# Mutational analysis of an antibody Fv against a bacterial CoA-binding domain protein

The target is a bacterial CoA-binding domain protein. The site of interest consists mostly of loops, bordered by strands and helices, and mixes lysines with hydrophobic side chains. All structures and effects on binding described here come from computation rather than experiment.

Target sequence: MTMNHTKRLDFKKIKTIAIVGLSDKPDRPSYKVGKYLLEKGFKIFPINPNIKEVFGLKSYPNLISINQLIDVVDIFRKSEFVEAIVDEAIKIGAKIIWMQEGVINENAATKARSAGLTVVMNMCMMKAHKKC

Starting Fv: VH: DVQLQESGPSLVKPSQTLSLTCSVTGDSISNFLGSWIRKFPGNRLEYMGFVYNIVRKHYNPSLKSRISITRDTSKNQYYLDLNSVTTEDTATYYCANLQEGYWGQGTLVTVSA VL: DIVLTQSPATLSVTPGNSVSLSCRASQSVYDELHWYQQKSHESPRLLIKYASESVSGIPSRFSGSGSGTDFTLSINSVETEDFGMYFCQQSDDLPYTFGGGTKLEIK

Computed backbone of the complex, before any changes:
């Protein structure tokens, strides 16, 4: 079994990560993963309409409001919300859809792949990065 | 080794359309936020807008309906059209990828009768 | 539009001394503030992105700091090649805007 982080992915080519469902509460997985990725030198774009900022970074209400190209859309939302997030990710030209642990949506994955995006599903991006 | 290069006329008459081309080498514009910026006499820089694709683009409201930014991925080029120019549009025009910090050399366009 | 106010307009310095250039935004731009150098007859050159992030190929004597509305570009031990114009640019909200610039000149 190939390591999941190497399925056509090179973390050195990833510069910008939008984290959908990033919480400002330190005990939440999205906060821990977001903080880890920020500390490792990735540019983080928090997506959470319920907060104004986290880590001193602006929180965006949605992906469309980001005016820069995003390499990875990292998803901490319930599986039922993933397809709408993928629709936005395609519109903004994202390269990778990353569904965190417990986030599984095969219809969204098929849509993303058909649009040319790489999909990682049901995997923690922090754990995958640590195995590099 | 990404390079951007502006081309087009250096002199345009008032009321005409200013048309410029940005040619990109070393990377594909399919993943490129192509911006246009101009520098007026007196060193004031103005962001004009960007194009990513035919549905995702932005134009500075100060230019309203006078501006159009388009692209052609088969030629690896993007374009600026500025309609109904006046002498106040005299500036050095740059194409750029602001996210990555790549700029063309700039081209001076003078609007004069 | 977000207004970026740069100060001073002109800064005279003897090579070897250190300087700080200021950029103030009319509203918070968080960390979405970038610094450019532009020498005569050249295009702008990105020095610092996202307030303080270094750019490959830029000498380490350039550093940035600040967040929100107040930002600083620092140049330690200015060299003769550093003279020229310096602009800040925000990417928080469209249209993007630039500051009026600071001219760094030899004293």
């Amino acid at each position: 079994m190939t390591m999941n982080h190497t399925k056509r992915l090179d973390f050195k080519k990833i510069k910008t990560i939008a984290i959908v469902g990033l919480s400002d509460k330190p005990d939440r997985p999205s906060y821990k993963v977001g903080k880890y990725l920020l500390e490792k030198g990735f540019k983080i774009f928090p997506i959470n309409p319920n907060i104004k900022e986290v880590f001193g970074l602006k929180s965006y209400p949605n992906l469309i409001s980001i005016n820069q190209l995003i390499d990875v859309v990292d998803i901490f939302r319930k599986s039922e919300f993933v397809e709408a997030i993928v629709d936005e990710a395609i519109k903004i030209g994202a390269k990778i859809i990353w569904m965190q642990e417990g986030v599984i949506n095969e219809n969204a994955a098929t849509k993303a792949r058909s649009a040319g995006l790489t999909v990682v599903m049901n995997m923690c991006m922090m754990k995958a990065h640590k195995k590099c | 080794d990404v390079q951007l290069q502006e081309s087009g006329p250096s002199l345009v008459k008032p009321s005409q359309t200013l048309s410029l081309t940005c040619s990109v080498t070393g990377d594909s514009i399919s993943n490129f936020l192509g911006s246009w910026i101009r520098k007026f006499p007196g060193n004031r820089l103005e962001y004009m807008g960007f194009v990513y694709n035919i549905v995702r683009k932005h134009y500075n409201p100060s230019l309203k309906s006078r501006i159009s930014i388009t692209r052609d991925t088969s030629k690896n080029q993007y374009y600026l059209d500025l309609n109904s120019v006046t002498t106040e549009d005299t500036a050095t025009y740059y194409c750029a990828n602001l996210q990555e910090g790549y700029w063309g050399q700039g081209t001076l366009v003078t609007v004069s009768a | 539009d977000i207004v970026l106010t740069q100060s001073p307009a002109t800064l005279s310095v003897t090579p070897g001394n250190s300087v700080s250039l200021s950029c103030r935004a009319s509203q918070s731009v968080y960390d979405e503030l970038h610094w450019y150098q532009q020498k005569s007859h050249e295009s702008p050159r990105l020095l610092i992105k996202y307030a303080s992030e270094s750019v490959s190929g830029i000498p380490s004597r350039f550093s940035g700091s600040g967040s929100g509305t107040d930002f600083t570009l620092s140049i330690n031990s200015v060299e003769t090649e550093d003279f020229g114009m310096y602009f800040c640019q925000q990417s928080d909200d469209l249209p993007y805007t630039f500051g009026g610039g600071t001219k760094l000149e030899i004293k």

HC and LC mark residues of the antibody heavy and light chains, numbered sequentially along each chain; unmarked residues belong to the target. The starting Fv surrounds the target loop from Ile66 to Leu69, with HC reaching toward Lys15, Ile92 and Gly93, and LC toward Lys43 and Lys58. Each trial mutates the reference, meaning the best design so far, and is compared with it.

## Trial 1: HC E100Q

HC E100Q is predicted to be strongly unfavorable for binding. In the reference, HC Glu100 in CDR-H3 forms a salt bridge with Lys15. Glutamine keeps the shape but removes the charge, and the variant cannot be placed reliably on the target. Losing the ion pair is a possible cause, but one substitution does not establish it.

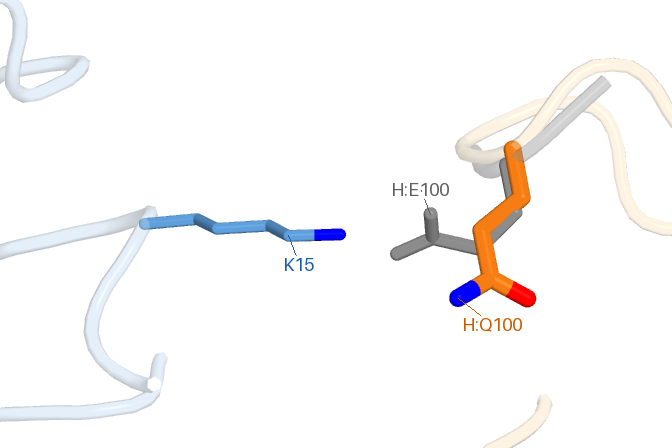
HC E100Q beside Lys15, with the old side chain in gray, the new one in orange and the target in blue. In every panel, a dashed line is a polar contact in that particular model; the text counts only contacts that most of the models share.

## Trial 2: HC R56A

The HC R56A variant is predicted to bind the target far worse. HC Arg56 in CDR-H2 hydrogen-bonds to the backbone of Ile66 and Ile92 and rests against Ile92. Alanine has neither the reach nor the side-chain donors for these contacts, which may explain why no dependable binding mode emerges.

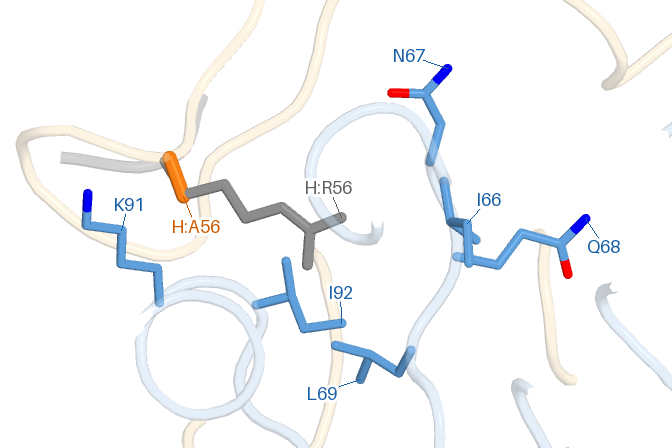
HC R56A superimposed on the reference pose, with target residues Ile66 to Leu69, Lys91 and Ile92.

## Trial 3: HC Y52F

The predicted change in binding for HC Y52F is an increase. Both rings at this CDR-H2 position lie against Leu69 and Gly93, so the contacts alone do not explain the gain. The tyrosine makes no hydrogen bond to the target, and removing its hydroxyl may avoid burying a polar group against a nonpolar patch. This variant becomes the reference.

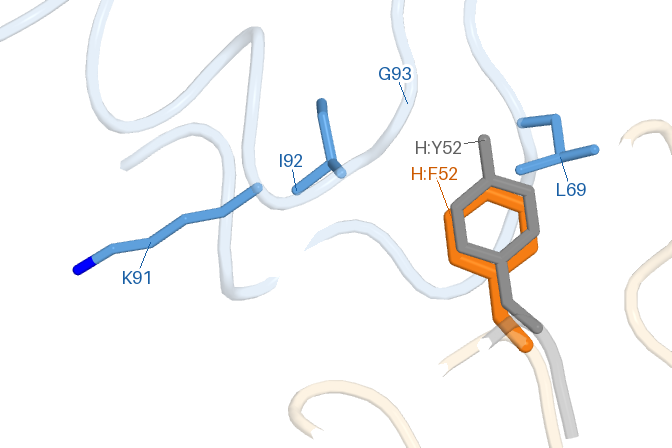
HC Y52F with target residues Leu69, Lys91, Ile92 and Gly93.

## Trial 4: HC N31D

With HC N31D, the Fv is computed to bind about as strongly as the reference. HC Asn31 in CDR-H1 only grazes Leu69. Aspartate does the same and also brushes Lys95, without forming a salt bridge. The position appears too peripheral for the added charge to matter, and the mutation is not kept.

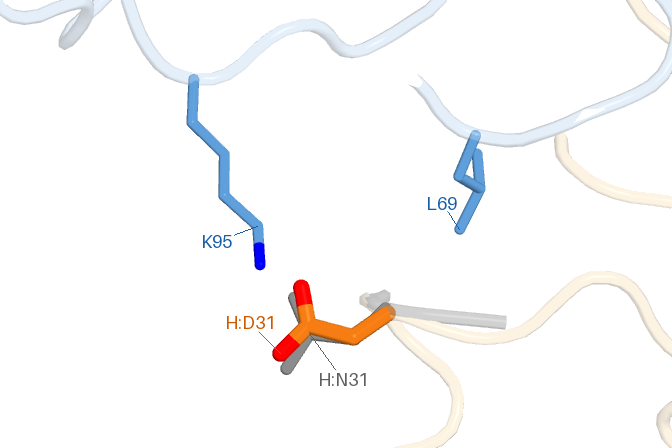
HC N31D with target residues Leu69 and Lys95.

## Trial 5: LC D92W

The LC D92W substitution sharply reduces predicted affinity. LC Asp92 in CDR-L3 engages Lys58 through both a backbone hydrogen bond and a salt bridge. With tryptophan, the position of the Fv on the target becomes uncertain. The mutation removes a charge and adds considerable bulk, and the indole may simply not fit beside Lys58.

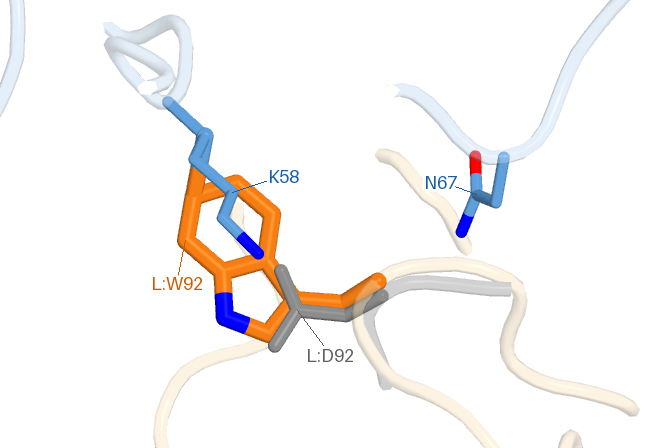
LC D92W with target residues Lys58 and Asn67.

## Trial 6: LC L94F

Consider LC L94F, which is expected to worsen binding greatly. LC Leu94 in CDR-L3 sits against Asn67, whereas the phenylalanine variant yields no reliable complex. Both side chains are hydrophobic, so shape is the likelier problem: a larger, rigid ring may crowd the target loop.

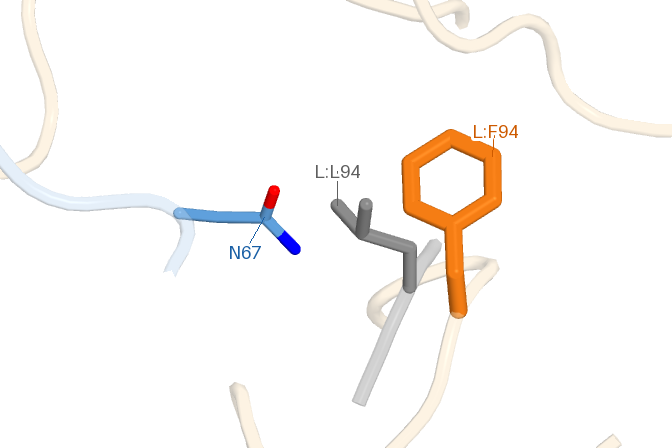
LC L94F with target residue Asn67.

## Trial 7: LC Y50R

LC Y50R is unfavorable for predicted binding. LC Tyr50 in CDR-L2 packs against Lys43 and hydrogen-bonds to Gln68. Arginine still touches Lys43 but loses the Gln68 bond and brings two positive charges together. The salt bridge from LC Asp31 to Lys43 also disappears. Repulsion and the loss of the aromatic ring probably both contribute.

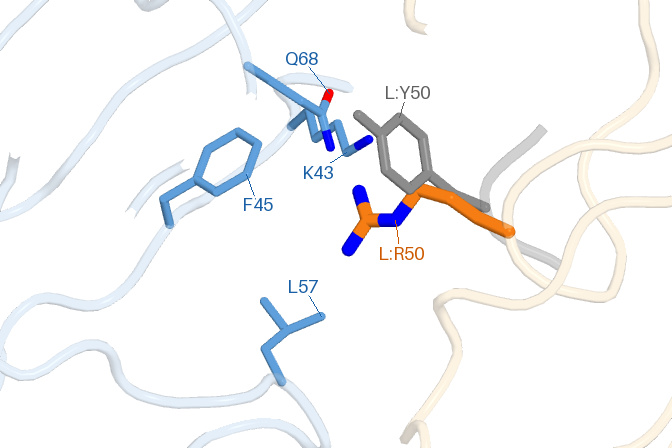
LC Y50R with target residues Lys43, Phe45, Leu57 and Gln68.

## Trial 8: HC E100F

The HC E100F variant is predicted to bind the target about as well as the reference. Phenylalanine gives up the Lys15 salt bridge and makes no persistent contact in its place. The ion pair therefore seems dispensable, and its loss cannot alone account for trial 1, although that trial used an earlier reference. The contacts do not explain why glutamine and phenylalanine differ so much. HC Glu100 is retained.

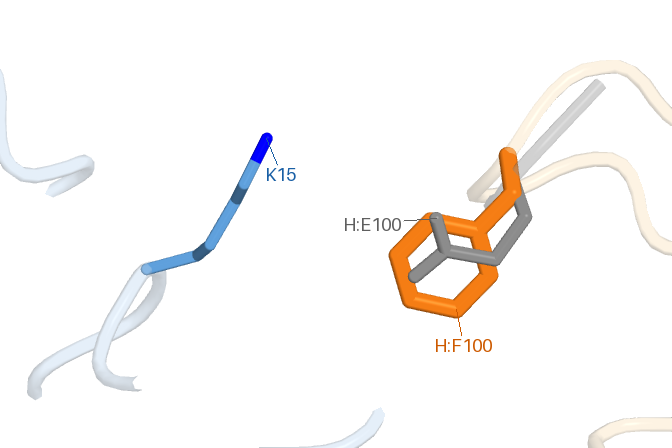
HC E100F with target residue Lys15.

## Trial 9: LC Y50W

For LC Y50W, modelled binding strength increases. Tryptophan gives up the tyrosine's hydrogen bond to Gln68, but now packs against Phe45 and Gln68 as well as Lys43. The broader ring plausibly covers this surface more fully, with nonpolar contact outweighing the lost bond. The mutation joins HC Y52F in the new reference.

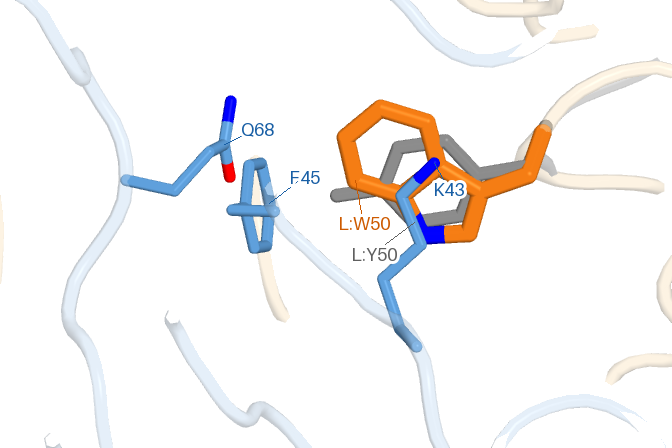
LC Y50W with target residues Lys43, Phe45 and Gln68.

## Trial 10: LC Y30F

The Fv carrying LC Y30F matches the reference in predicted binding. LC Tyr30 in CDR-L1 lies against Glu53, Leu57 and Lys58, and phenylalanine keeps the contacts with Glu53 and Lys58. Neither the hydroxyl nor the Leu57 contact appears to add much. The tyrosine stays.

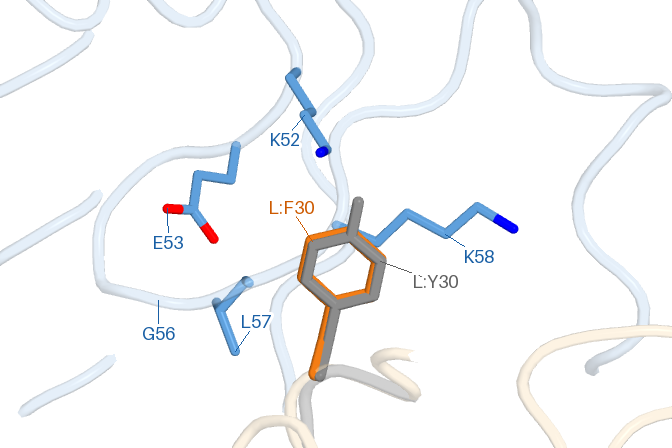
LC Y30F with target residues Lys52, Glu53, Gly56, Leu57 and Lys58.

## Trial 11: HC F52K

The HC F52K substitution lowers predicted affinity. Lysine keeps the phenylalanine's contact with Leu69 but not with Gly93. HC Arg56 also loses its hydrogen bonds to the backbone of Gln68 and Ile92, as does LC Tyr96 to that of Asn67. Together with trial 3, this suggests that a nonpolar ring suits the patch and helps seat neighboring contacts.

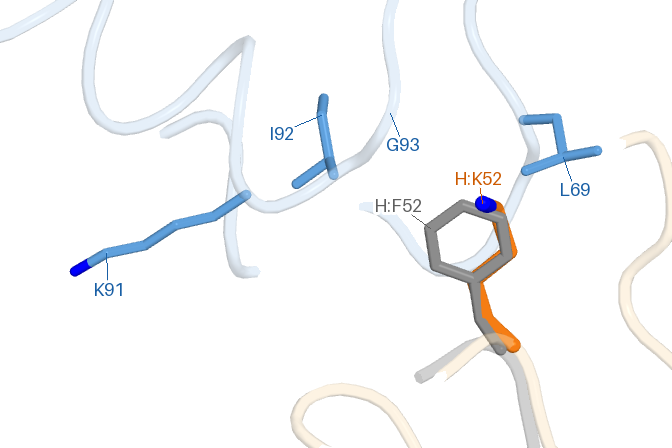
HC F52K with target residues Leu69, Lys91, Ile92 and Gly93.

## Trial 12: LC D31E

Next is LC D31E, which is expected to weaken binding. Glutamate at this CDR-L1 position preserves the aspartate's salt bridge with Lys43 and its contact with Leu57. However, LC Trp50 loses its packing against Phe45 and Gln68. The extra methylene may shift the local fit, so that conserving the charge is not enough.

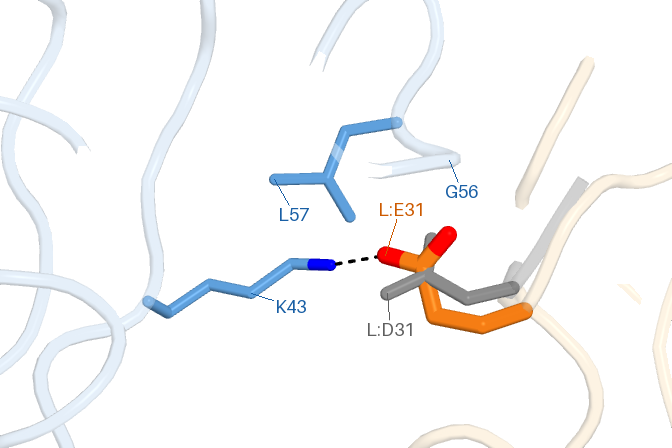
LC D31E with target residues Lys43, Gly56 and Leu57.

## Trial 13: LC D92S

LC D92S is predicted to be favorable for binding. Serine keeps the backbone hydrogen bond to Lys58 and gives up the salt bridge, which the adjacent LC Asp93 takes over. A small side chain may allow a better pairing without crowding two carboxylates together. This also points to bulk, more than lost charge, as the problem in trial 5. The variant becomes the reference.

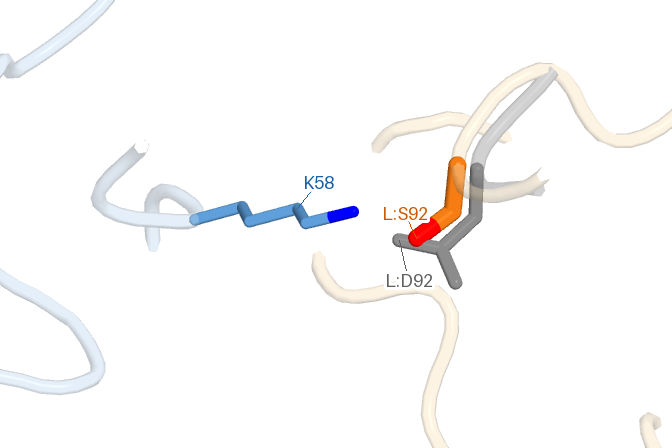
LC D92S with target residue Lys58.

## Trial 14: LC W50Q

The LC W50Q variant is predicted to bind the target far worse. Glutamine touches and hydrogen-bonds to Lys43 but loses the tryptophan's packing against Phe45 and Gln68. LC Glu32 gains a salt bridge with Lys43 while losing its hydrogen bond to Tyr60. The contact of LC Asp31 with Leu57 and the bond from LC Tyr96 to Gln68 also vanish. The new polar contacts apparently cannot replace an aromatic surface, and tryptophan is retained.

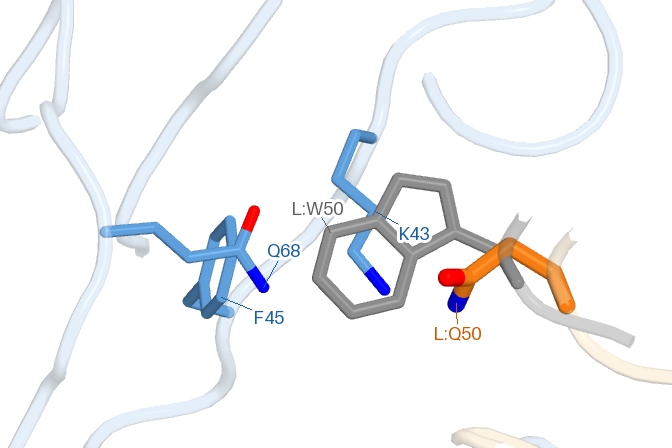
LC W50Q with target residues Lys43, Phe45 and Gln68.

## Final design

The best design combines HC Y52F, LC Y50W and LC D92S. It is predicted to bind far better than the starting Fv, and its interface is modelled with confidence.

Final Fv: VH: DVQLQESGPSLVKPSQTLSLTCSVTGDSISNFLGSWIRKFPGNRLEYMGFVFNIVRKHYNPSLKSRISITRDTSKNQYYLDLNSVTTEDTATYYCANLQEGYWGQGTLVTVSA VL: DIVLTQSPATLSVTPGNSVSLSCRASQSVYDELHWYQQKSHESPRLLIKWASESVSGIPSRFSGSGSGTDFTLSINSVETEDFGMYFCQQSSDLPYTFGGGTKLEIK

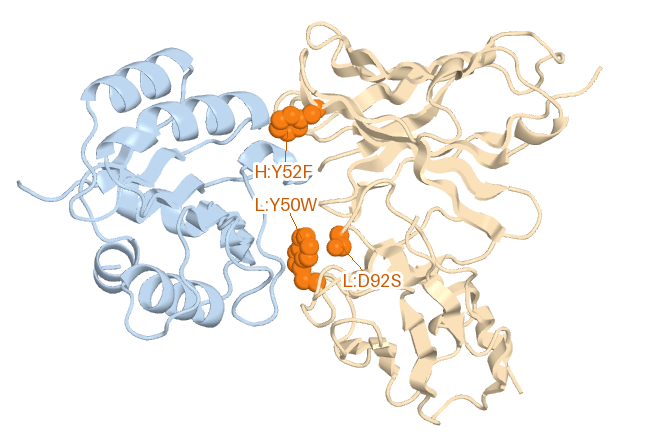
The final complex, with the target in pale blue, the Fv in pale orange and the mutated side chains as orange spheres.

## What the predictions favor

The predictions favor aromatic packing on both sides of the target's Asn67 to Leu69 loop: tryptophan at LC 50 against Lys43, Phe45 and Gln68, and phenylalanine at HC 52 against Leu69, Ile92 and Gly93. HC Leu33, HC Gln99 and LC Tyr96, all untested, contact the loop itself, alongside LC Leu94. Arginine is preferred to alanine at HC 56, although it is not among the final model's contacts, where HC Asn53 bonds to the Lys91 backbone.

Around this core, the models favor short acidic side chains facing lysines, with LC Asp31 at Lys43 and LC Asp93 at Lys58, next to a small serine at LC 92. LC 30 accepts tyrosine or phenylalanine, and HC 31 asparagine or aspartate. The changes to avoid are charged or flexible polar residues at LC 50 and HC 52, bulky rings at LC 92 and LC 94, a longer acid at LC 31, and glutamine at HC 100.